Edits to a minibinder against an OmpH family protein

The target was an OmpH family outer membrane protein from Natronospirillum: MRTLIRFSTFLLTASLLASLAQAQSDISIAVIDQERVLFGSDAAQAASSELRQQFGGQEEQVRQLEQQITEMRERGESEQALMSDDEVEELQQEIQFLLQQRQQLVQQLQNAQQERRRSFVEEYEGQLTQILEEIIEEEGIDLLISTDEVLYARPDLDITEEALNRFNDLVGGN

The starting design was a 79-residue minibinder: SEEDKKIVAEIRSLRAQLKQEKDIARANKLLAQLRKAIQKAAKSPGLKKEAKLASIIHAATQSLFQGKDFYEKNPSFFQ

Co-folded model of the target and the binder:
Amino acid sequence: MRTLIRFSTFLLTASLLASLAQAQSDISIAVIDQERVLFGSDAAQAASSELRQQFGGQEEQVRQLEQQITEMRERGESEQALMSDDEVEELQQEIQFLLQQRQQLVQQLQNAQQERRRSFVEEYEGQLTQILEEIIEEEGIDLLISTDEVLYARPDLDITEEALNRFNDLVGGN
Amino acid sequence: SEEDKKIVAEIRSLRAQLKQEKDIARANKLLAQLRKAIQKAAKSPGLKKEAKLASIIHAATQSLFQGKDFYEKNPSFFQ
């Protein structure tokens, strides 16, 4: 009885060690560009379109101010020899006022774009994590590395397009 | 004076180049050259009014190119 138990224990232990050795010899590595997945997605295109629609009026106002500035610049260039000192001063004040108005609108648009980019990451990082966990499990990936952290990877190690396709399927263009 | 005429010609030449320029990096180099030419004009007693007007036009032109730079750096997500 004890001799049979000791033989069984040895065989079970040896089998477990062989299993661990086999697992260490088969390491699967992949690389991903997470920014490409997020900002190249259909959801990112939809978010960009919504932002443009929301701020289209302000973008048009910037273009109108730029046109007015251009027209006053051209007037100054073409009429320079005929302008009095007072007319030059008036032109300066008009251009400075238009430049200030334009800068305020441009700053608002820049702030809106930066905020939407930040909120987009927060909105979708959970879904990105979900599809990455699914790919990792299904493909048996042991190590997933950002393309930003590698000098070179073979194209067959790159899962970016697969992740992008799954991300689009999960969230859609909703 | 002949020096004043050379300064005015330089300013006019740089403005003409800027009107045709679409590349922001090249435009910024031209704007820097134009600023230096305007500084020379500001030191000339005969060019005080011309230097003032050229400074206003330079500021307007520079601001318009800064707006283009913003849109070119943010084209794919918010455009």
């Amino acid at each position: 009885m004890r001799t049979l138990i000791r033989f069984s224990t040895f065989l079970l232990t040896a089998s477990l060690l062989a299993s661990l050795a086999q697992a260490q010899s088969d390491i699967s590595i992949a690389v991903i560009d997470q920014e490409r997945v997020l900002f190249g997605s259909d959801a990112a295109q939809a978010a960009s379109s919504e932002l443009r629609q929301q701020f289209g009026g302000q973008e048009e106002q910037v273009r109108q101010l730029e046109q007015q500035i251009t027209e006053m610049r051209e007037r100054g260039e073409s009429e320079q020899a005929l302008m009095s000192d007072d007319e030059v001063e008036e032109l300066q004040q008009e251009i400075q006022f238009l430049l200030q108005q334009r800068q305020q609108l441009v700053q608002q648009l820049q702030n809106a774009q930066q905020e939407r980019r930040r909120s987009f990451v927060e909105e979708y990082e959970g879904q990105l994590t979900q599809i990455l966990e699914e790919i990792i499990e299904e493909e048996g990936i042991d190590l997933l590395i950002s393309t930003d952290e590698v000098l070179y990877a073979r194209p067959d190690l790159d899962i970016t397009e697969e992740a992008l396709n799954r991300f689009n399927d999960l969230v859609g263009g909703n | 004076s002949e020096e004043d005429k050379k300064i005015v010609a330089e300013i006019r030449s740089l403005r003409a180049q800027l009107k045709q320029e679409k590349d922001i990096a090249r435009a910024n180099k031209l704007l820097a050259q134009l600023r230096k030419a305007i500084q020379k004009a500001a030191k000339s007693p005969g060019l005080k009014k011309e230097a003032k007007l050229a400074s206003i036009i330079h500021a307007a032109t520079q601001s318009l190119f800064q707006g283009k730079d913003f849109y070119e750096k943010n084209p794919s997500f918010f455009q």

The site ran along the target's helices, roughly from Ser48 to Arg117, and mixed charged and polar side chains with nonpolar ones such as Val88 and Ile95. The binder laid its third helix along this surface, reached target Glu77 from its first helix, and rested its C-terminal tail near target Arg116 and Arg117. All structures and binding effects here were computed and would need experiments to confirm them. Each mutant was compared with the best design so far, called the reference, and edits always refer to binder positions.

R12K/L53Y/I57F/A60G, placed in the starting design, was predicted to be very unfavorable to binding. Binder Leu53 had rested on target Gly76 and Gln80, and binder Ile57 on target Arg73 and Glu77. Two rings may have crowded this stretch, and glycine may have loosened the helix, but the mutant had no reliable pose in which to check.

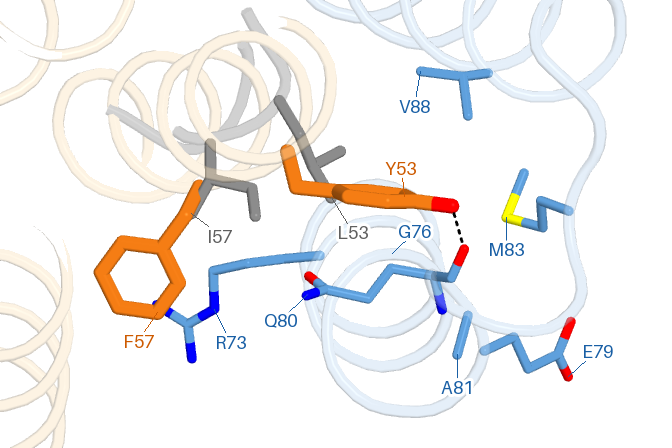
L53Y and I57F near target Arg73, Gly76, Gln80 and Val88, with old side chains gray, new ones orange and target residues blue. Throughout, dashed lines are the polar contacts of just the one model drawn; a bond that most other predictions lack is treated as absent in the text.

In the R15I/F70S/Y71V/F77Y mutant, predicted recognition of the target was about the same, and the reference stayed. Binder Ile15 lay against target Glu77 as arginine had, and binder Ser70 replaced packing on target Gln110 with a hydrogen bond. Binder Tyr77 sat against target Leu51, Arg52 and Gln113 and hydrogen-bonded to Glu59, but these new contacts brought no net gain.

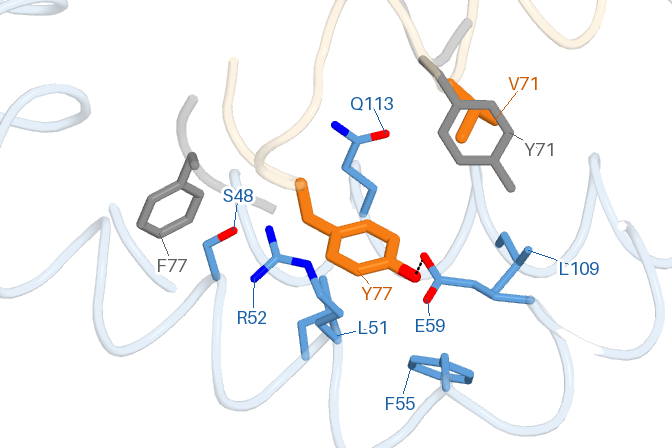
F77Y and Y71V with target Leu51, Arg52, Glu59 and Gln113, the old binder overlaid on the new pose.

Under K49P/S76P/F77W/F78L, modelled binding was far worse. Binder Lys49 had hydrogen-bonded to the backbone of target Met83, and both tail phenylalanines had leaned on target Arg116. Proline cannot donate that bond and tends to disrupt helices, a plausible cause, though no dependable pose emerged.

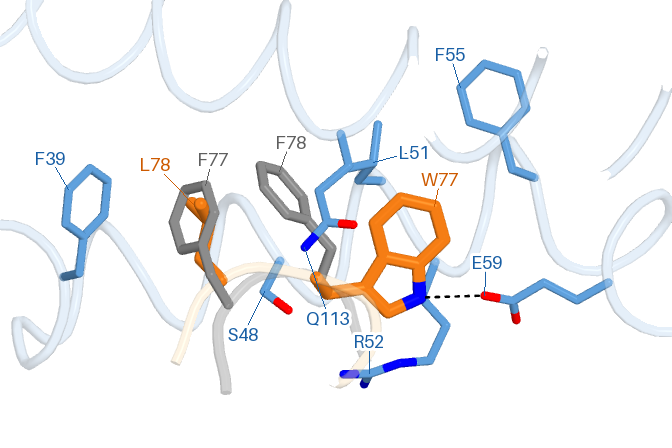
F78L and F77W near target Leu51, Arg52, Phe55 and Gln113.

K49R alone seemed inconsequential for predicted binding and was not kept. Binder Arg49 retained the bond to the backbone of target Met83, added one to the backbone of Gln80 and formed a salt bridge with Asp85. Either long, positive side chain apparently suited this spot.

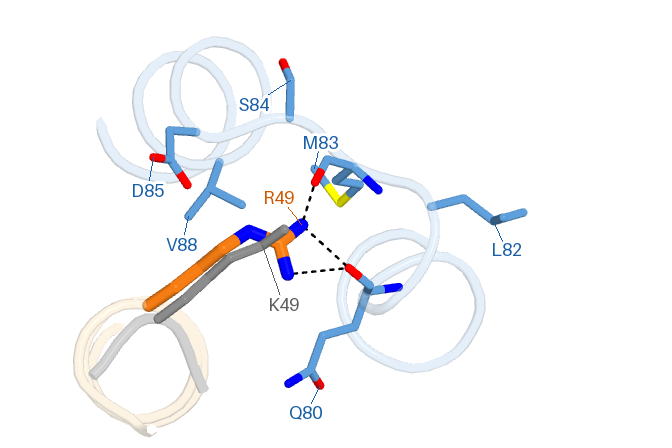
K49R with target Gln80, Met83, Asp85 and Val88.

In the R15Q/A60F/F70K/F77M mutant, computed recognition was much poorer, with no trustworthy pose. Binder Ala60 had only grazed target Ile69, Ile95 and Leu99, so phenylalanine may have been too large for the gap. The rings of binder Phe70 and Phe77 were also removed, leaving the cause uncertain.

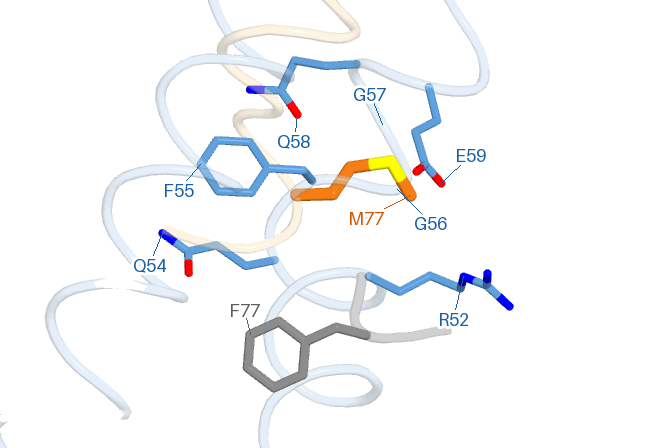
F77M near target Arg52, Phe55 and Glu59, the mutant overlaid on the earlier pose.

Under R15Q alone, predicted binding was better, and this mutant became the reference. Binder Arg15 had lain against target Glu77, whereas the shorter, neutral Gln15 hydrogen-bonded to target Gln80. Binder Leu53 also shifted from target Gly76 to Met83, so the benefit may have included a small resettling. The preceding loss therefore probably came from the accompanying edits.

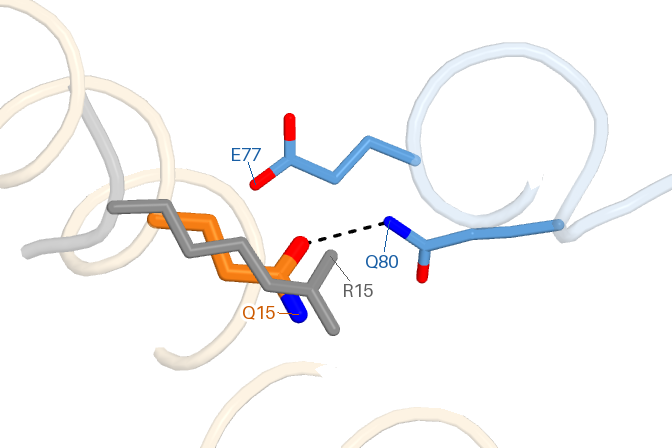
R15Q with target Glu77 and Gln80.

K49H/L53S/G67D appeared strongly unfavorable to modelled binding, and no convincing pose was found. Histidine shortened the reach of binder position 49 toward target Met83 and Asp85, while serine removed most of the nonpolar surface that binder Leu53 had offered target Gln80 and Met83. Either could have weakened this end of the interface, though the new charge at binder position 67 could also have mattered.

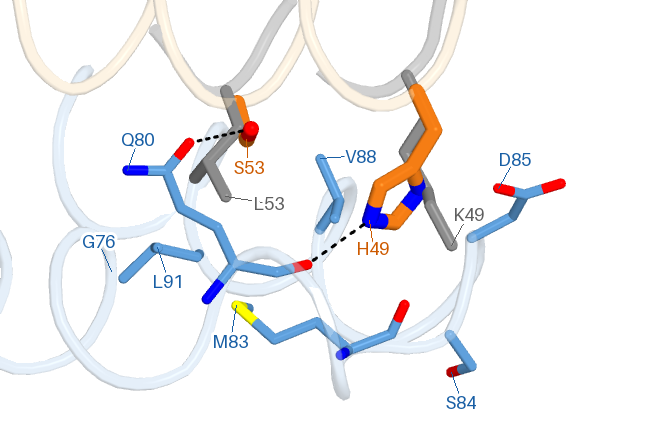
K49H and L53S near target Gln80, Met83, Asp85 and Val88.

In the I56K/T61Y/G67A/F78K mutant, predicted recognition was poorer. Binder Lys56 hydrogen-bonded to target Gln96 but gave up isoleucine's packing on Ile95, and binder Lys78 lost phenylalanine's hold on target Leu109 and Gln113. Binder Tyr61 gained hydrogen bonds to target Arg73 and Glu77. The new polar contacts apparently did not repay the lost nonpolar packing.

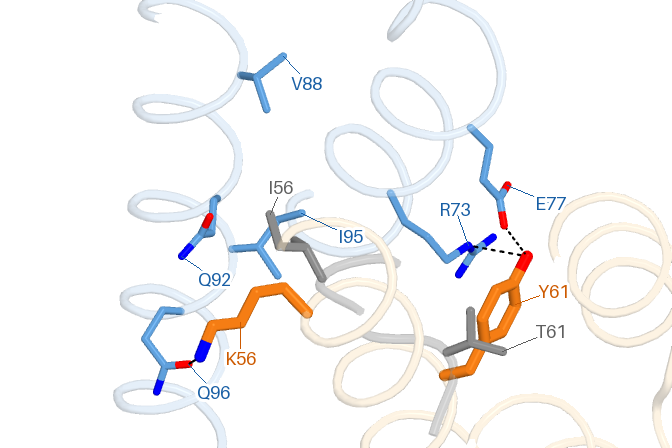
I56K and T61Y with target Arg73, Glu77, Ile95 and Gln96.

Under S63V/Y71R/S76D, computed binding was better, and all three edits entered the reference. Binder Val63 packed against target Leu99 and Arg102, which serine had only brushed. Binder Arg71 formed a salt bridge with target Glu66, despite lying near the positive Arg102, while binder Asp76 lost serine's backbone bond to target Ser48. The added packing and charge pairing were likely contributors, but neither was tested alone.

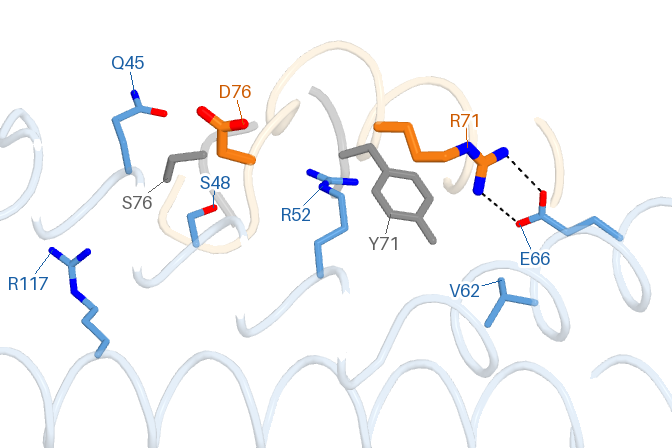
S76D and Y71R with target Ser48, Arg52, Val62 and Glu66.

L53N/T61Y/F70M/F77Y was predicted to be highly unfavorable to binding. Binder Leu53 had packed on target Gln80, Met83 and Val88, whereas Asn53 hardly reached the target. Binder Tyr61 again bonded to target Arg73 and Glu77, binder Met70 met target Val106, and binder Tyr77 bonded to target Glu59 but lost its backbone bonds. As with serine earlier, a small polar residue at position 53 was a reasonable suspect.

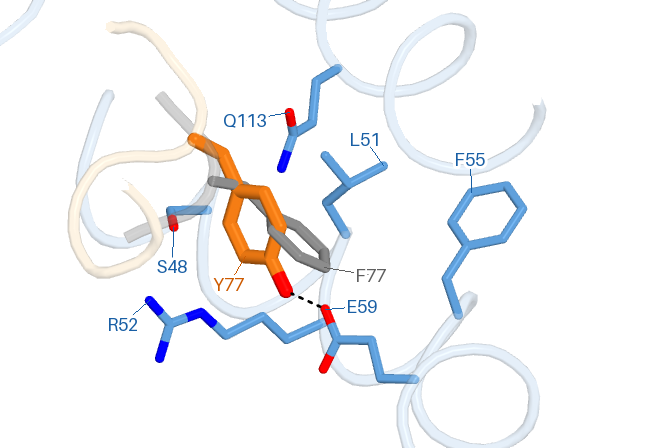
F77Y with target Leu51, Arg52, Glu59 and Gln113.

In the R26K/L53F/G67A/F78L mutant, modelled recognition was better, and it became the reference. Binder Phe53 spread across target Gly76, Gln80, Val88, Leu91 and Gln92, a broader patch than leucine had covered. The tail rearranged: binder Phe78 had lain around target Arg116, Arg117 and Phe120, but Leu78 settled among Leu51, Arg52, Phe55, Glu59 and Leu109. Binder Lys49 gained a salt bridge to target Asp85, and binder Gln15 lost its bond to target Gln80.

Binder Lys26 and Ala67 made little or no contact, so the nonpolar packing at positions 53 and 78 was the likelier explanation. F78L and G67A had each appeared in a losing mutant, which showed how little a combined result says about one edit.

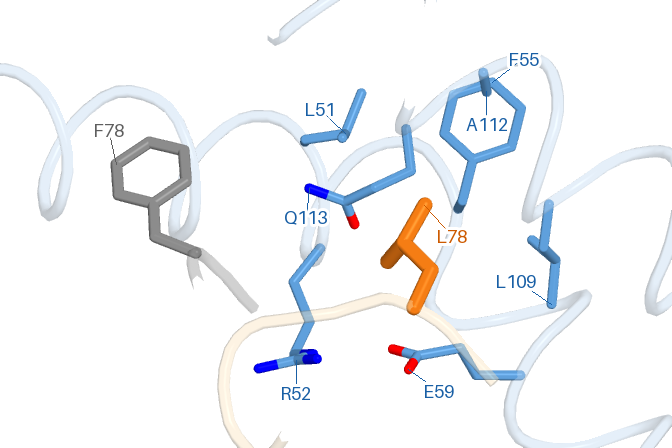
F78L with target Leu51, Phe55, Glu59 and Leu109, the old binder overlaid on the new pose.

Under I57F/L64E/D76N/L78F, predicted binding was worse. Binder Phe57 touched the same residues as isoleucine, and binder Glu64 traded packing on target Glu66 and Thr70 for a hydrogen bond to Thr70 and a salt bridge with Arg73. The backbone bond of binder position 76 moved from target Ser48 to Arg52, which binder Phe78 only skimmed. Vacating the patch that Leu78 had filled probably contributed.

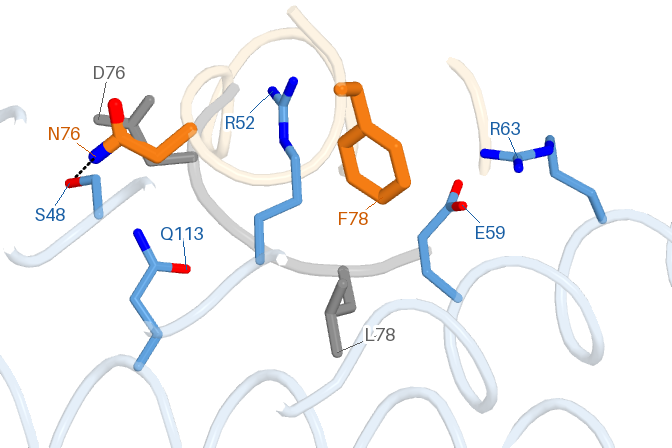
L78F and D76N with target Ser48, Arg52 and Glu59, the old binder overlaid on the new pose.

I56V/I57L/F77H also seemed unfavorable to computed binding. Binder Val56 and Leu57 kept their predecessors' partners, so their contacts explained little. Binder His77 hydrogen-bonded to target Glu59 but left Gln113 and Arg117, and binder Leu78 slipped off target Leu51 and Arg52. The cost may have lain in this displacement of the tail.

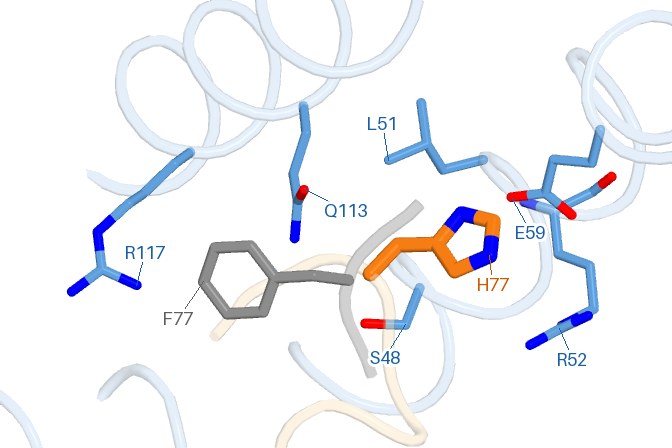
F77H with target Arg52, Glu59, Gln113 and Arg117.

In the L64Q/A67S/L78F/Q79R mutant, predicted recognition was far poorer, and the pose shifted. Binder Gln64 bonded to target Arg73 and binder Ser67 to target Glu66 and Arg102, but leucine's packing at position 64 was gone. Binder Phe78 retained only target Glu59, and binder Arg79 exchanged backbone bonds to target Glu59 and Arg63 for one to Arg52. Once more, added hydrogen bonds did not appear to offset lost packing.

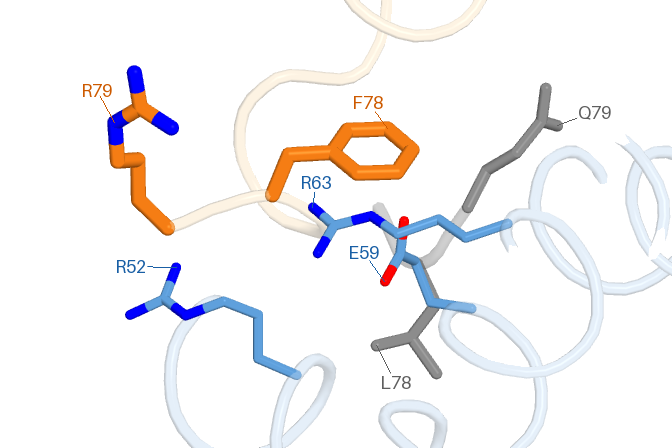
L78F and Q79R with target Arg52, Glu59 and Arg63, the old binder overlaid on the new pose.

Under I57E/L64P/R71E/L78R, modelled binding was much worse, and the binder could not be placed reliably. Judging from the reference, binder Glu57 and Glu71 would have faced like charges on target Glu77 and Glu66. Proline interrupted the main binding helix, and binder Arg78 brought a charge to the patch around target Leu51 and Phe55. Any of these might have been enough.

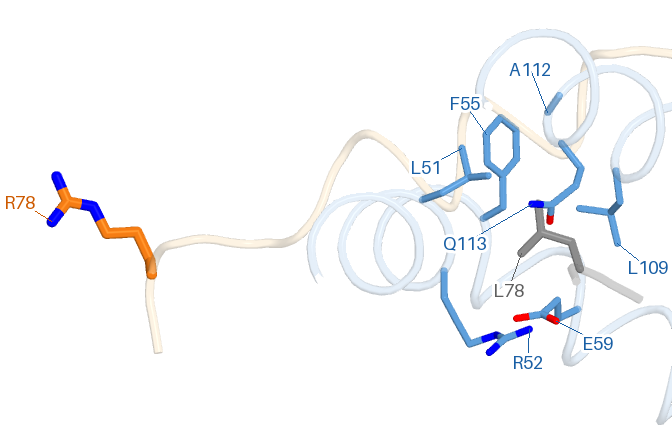
L78R near target Leu51, Arg52, Phe55 and Leu109, the mutant overlaid on the earlier pose.

K52L/F53Y/I57W/L64H was predicted to be sharply unfavorable to binding. Binder Leu52 added packing on target Val88 and Glu89, and binder Trp57 hydrogen-bonded to target Glu77. However, binder Tyr53 bonded to the backbone of target Glu77 and left Val88, Leu91 and Gln92, while binder His64 made no lasting contact. The hydroxyl may have drawn the ring away from its nonpolar seat, although no mutant isolated that change.

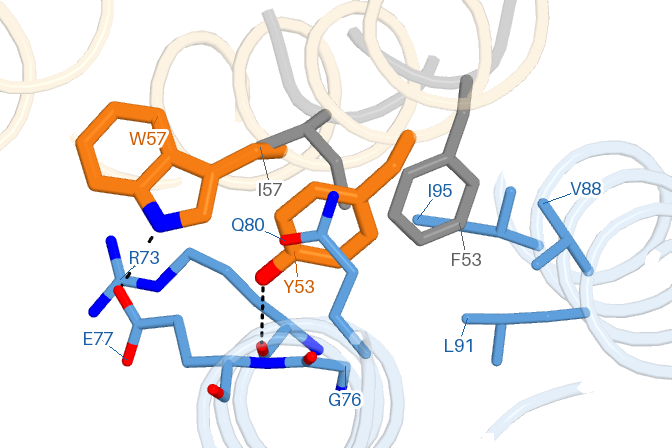
F53Y and I57W with target Arg73, Glu77, Val88 and Leu91.

The best design overall carried R15Q/R26K/L53F/S63V/G67A/Y71R/S76D/F78L and was predicted, with a confidently modelled interface, to bind far better than the start: SEEDKKIVAEIRSLQAQLKQEKDIAKANKLLAQLRKAIQKAAKSPGLKKEAKFASIIHAATQVLFQAKDFREKNPDFLQ

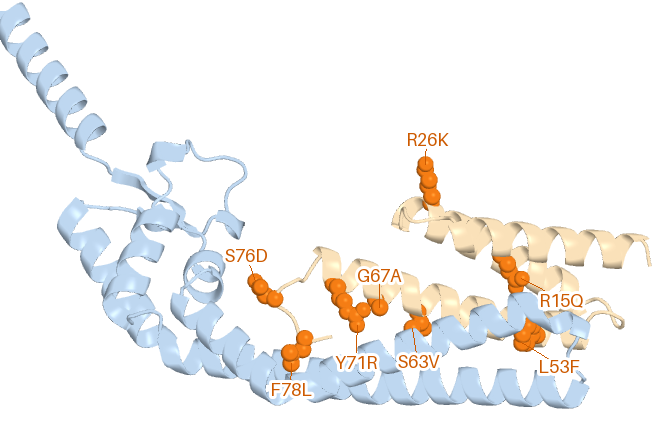
The whole final complex, with the target pale blue, the binder pale orange and the side chains that differ from the start as orange spheres.

The predictions favored a nonpolar stripe along the binder's third helix: Phe53 against target Val88 and Leu91, Ile56 against Ile95, Ile57 against Arg73 and Glu77, Val63 against Leu99 and Arg102, and Leu64 against Glu66 and Thr70. Several of these partners are charged, but their long side chains also offer carbon to pack on. In the tail, the predictions favored binder Leu78 beside target Leu51, Phe55 and Leu109, and binder Phe77 on target Gln113 and Arg117, with backbone hydrogen bonds holding positions 76 to 79.

The favored polar residues flanked this packing: lysine or arginine at binder position 49 near target Asp85, Thr61 bonded to target Arg73, and Arg71 paired with target Glu66. Gln15 was the only edit predicted to help on its own, although its hydrogen bond did not persist.

The predictions disfavored mutants with proline in the third helix, polar or charged residues at binder positions 53, 56, 64 or 78, or any tested replacement of Ile57 or Ala60. Those edits all came in groups, so they remained cautions about each position. The recurring pattern was that extra hydrogen bonds did not compensate for lost nonpolar packing.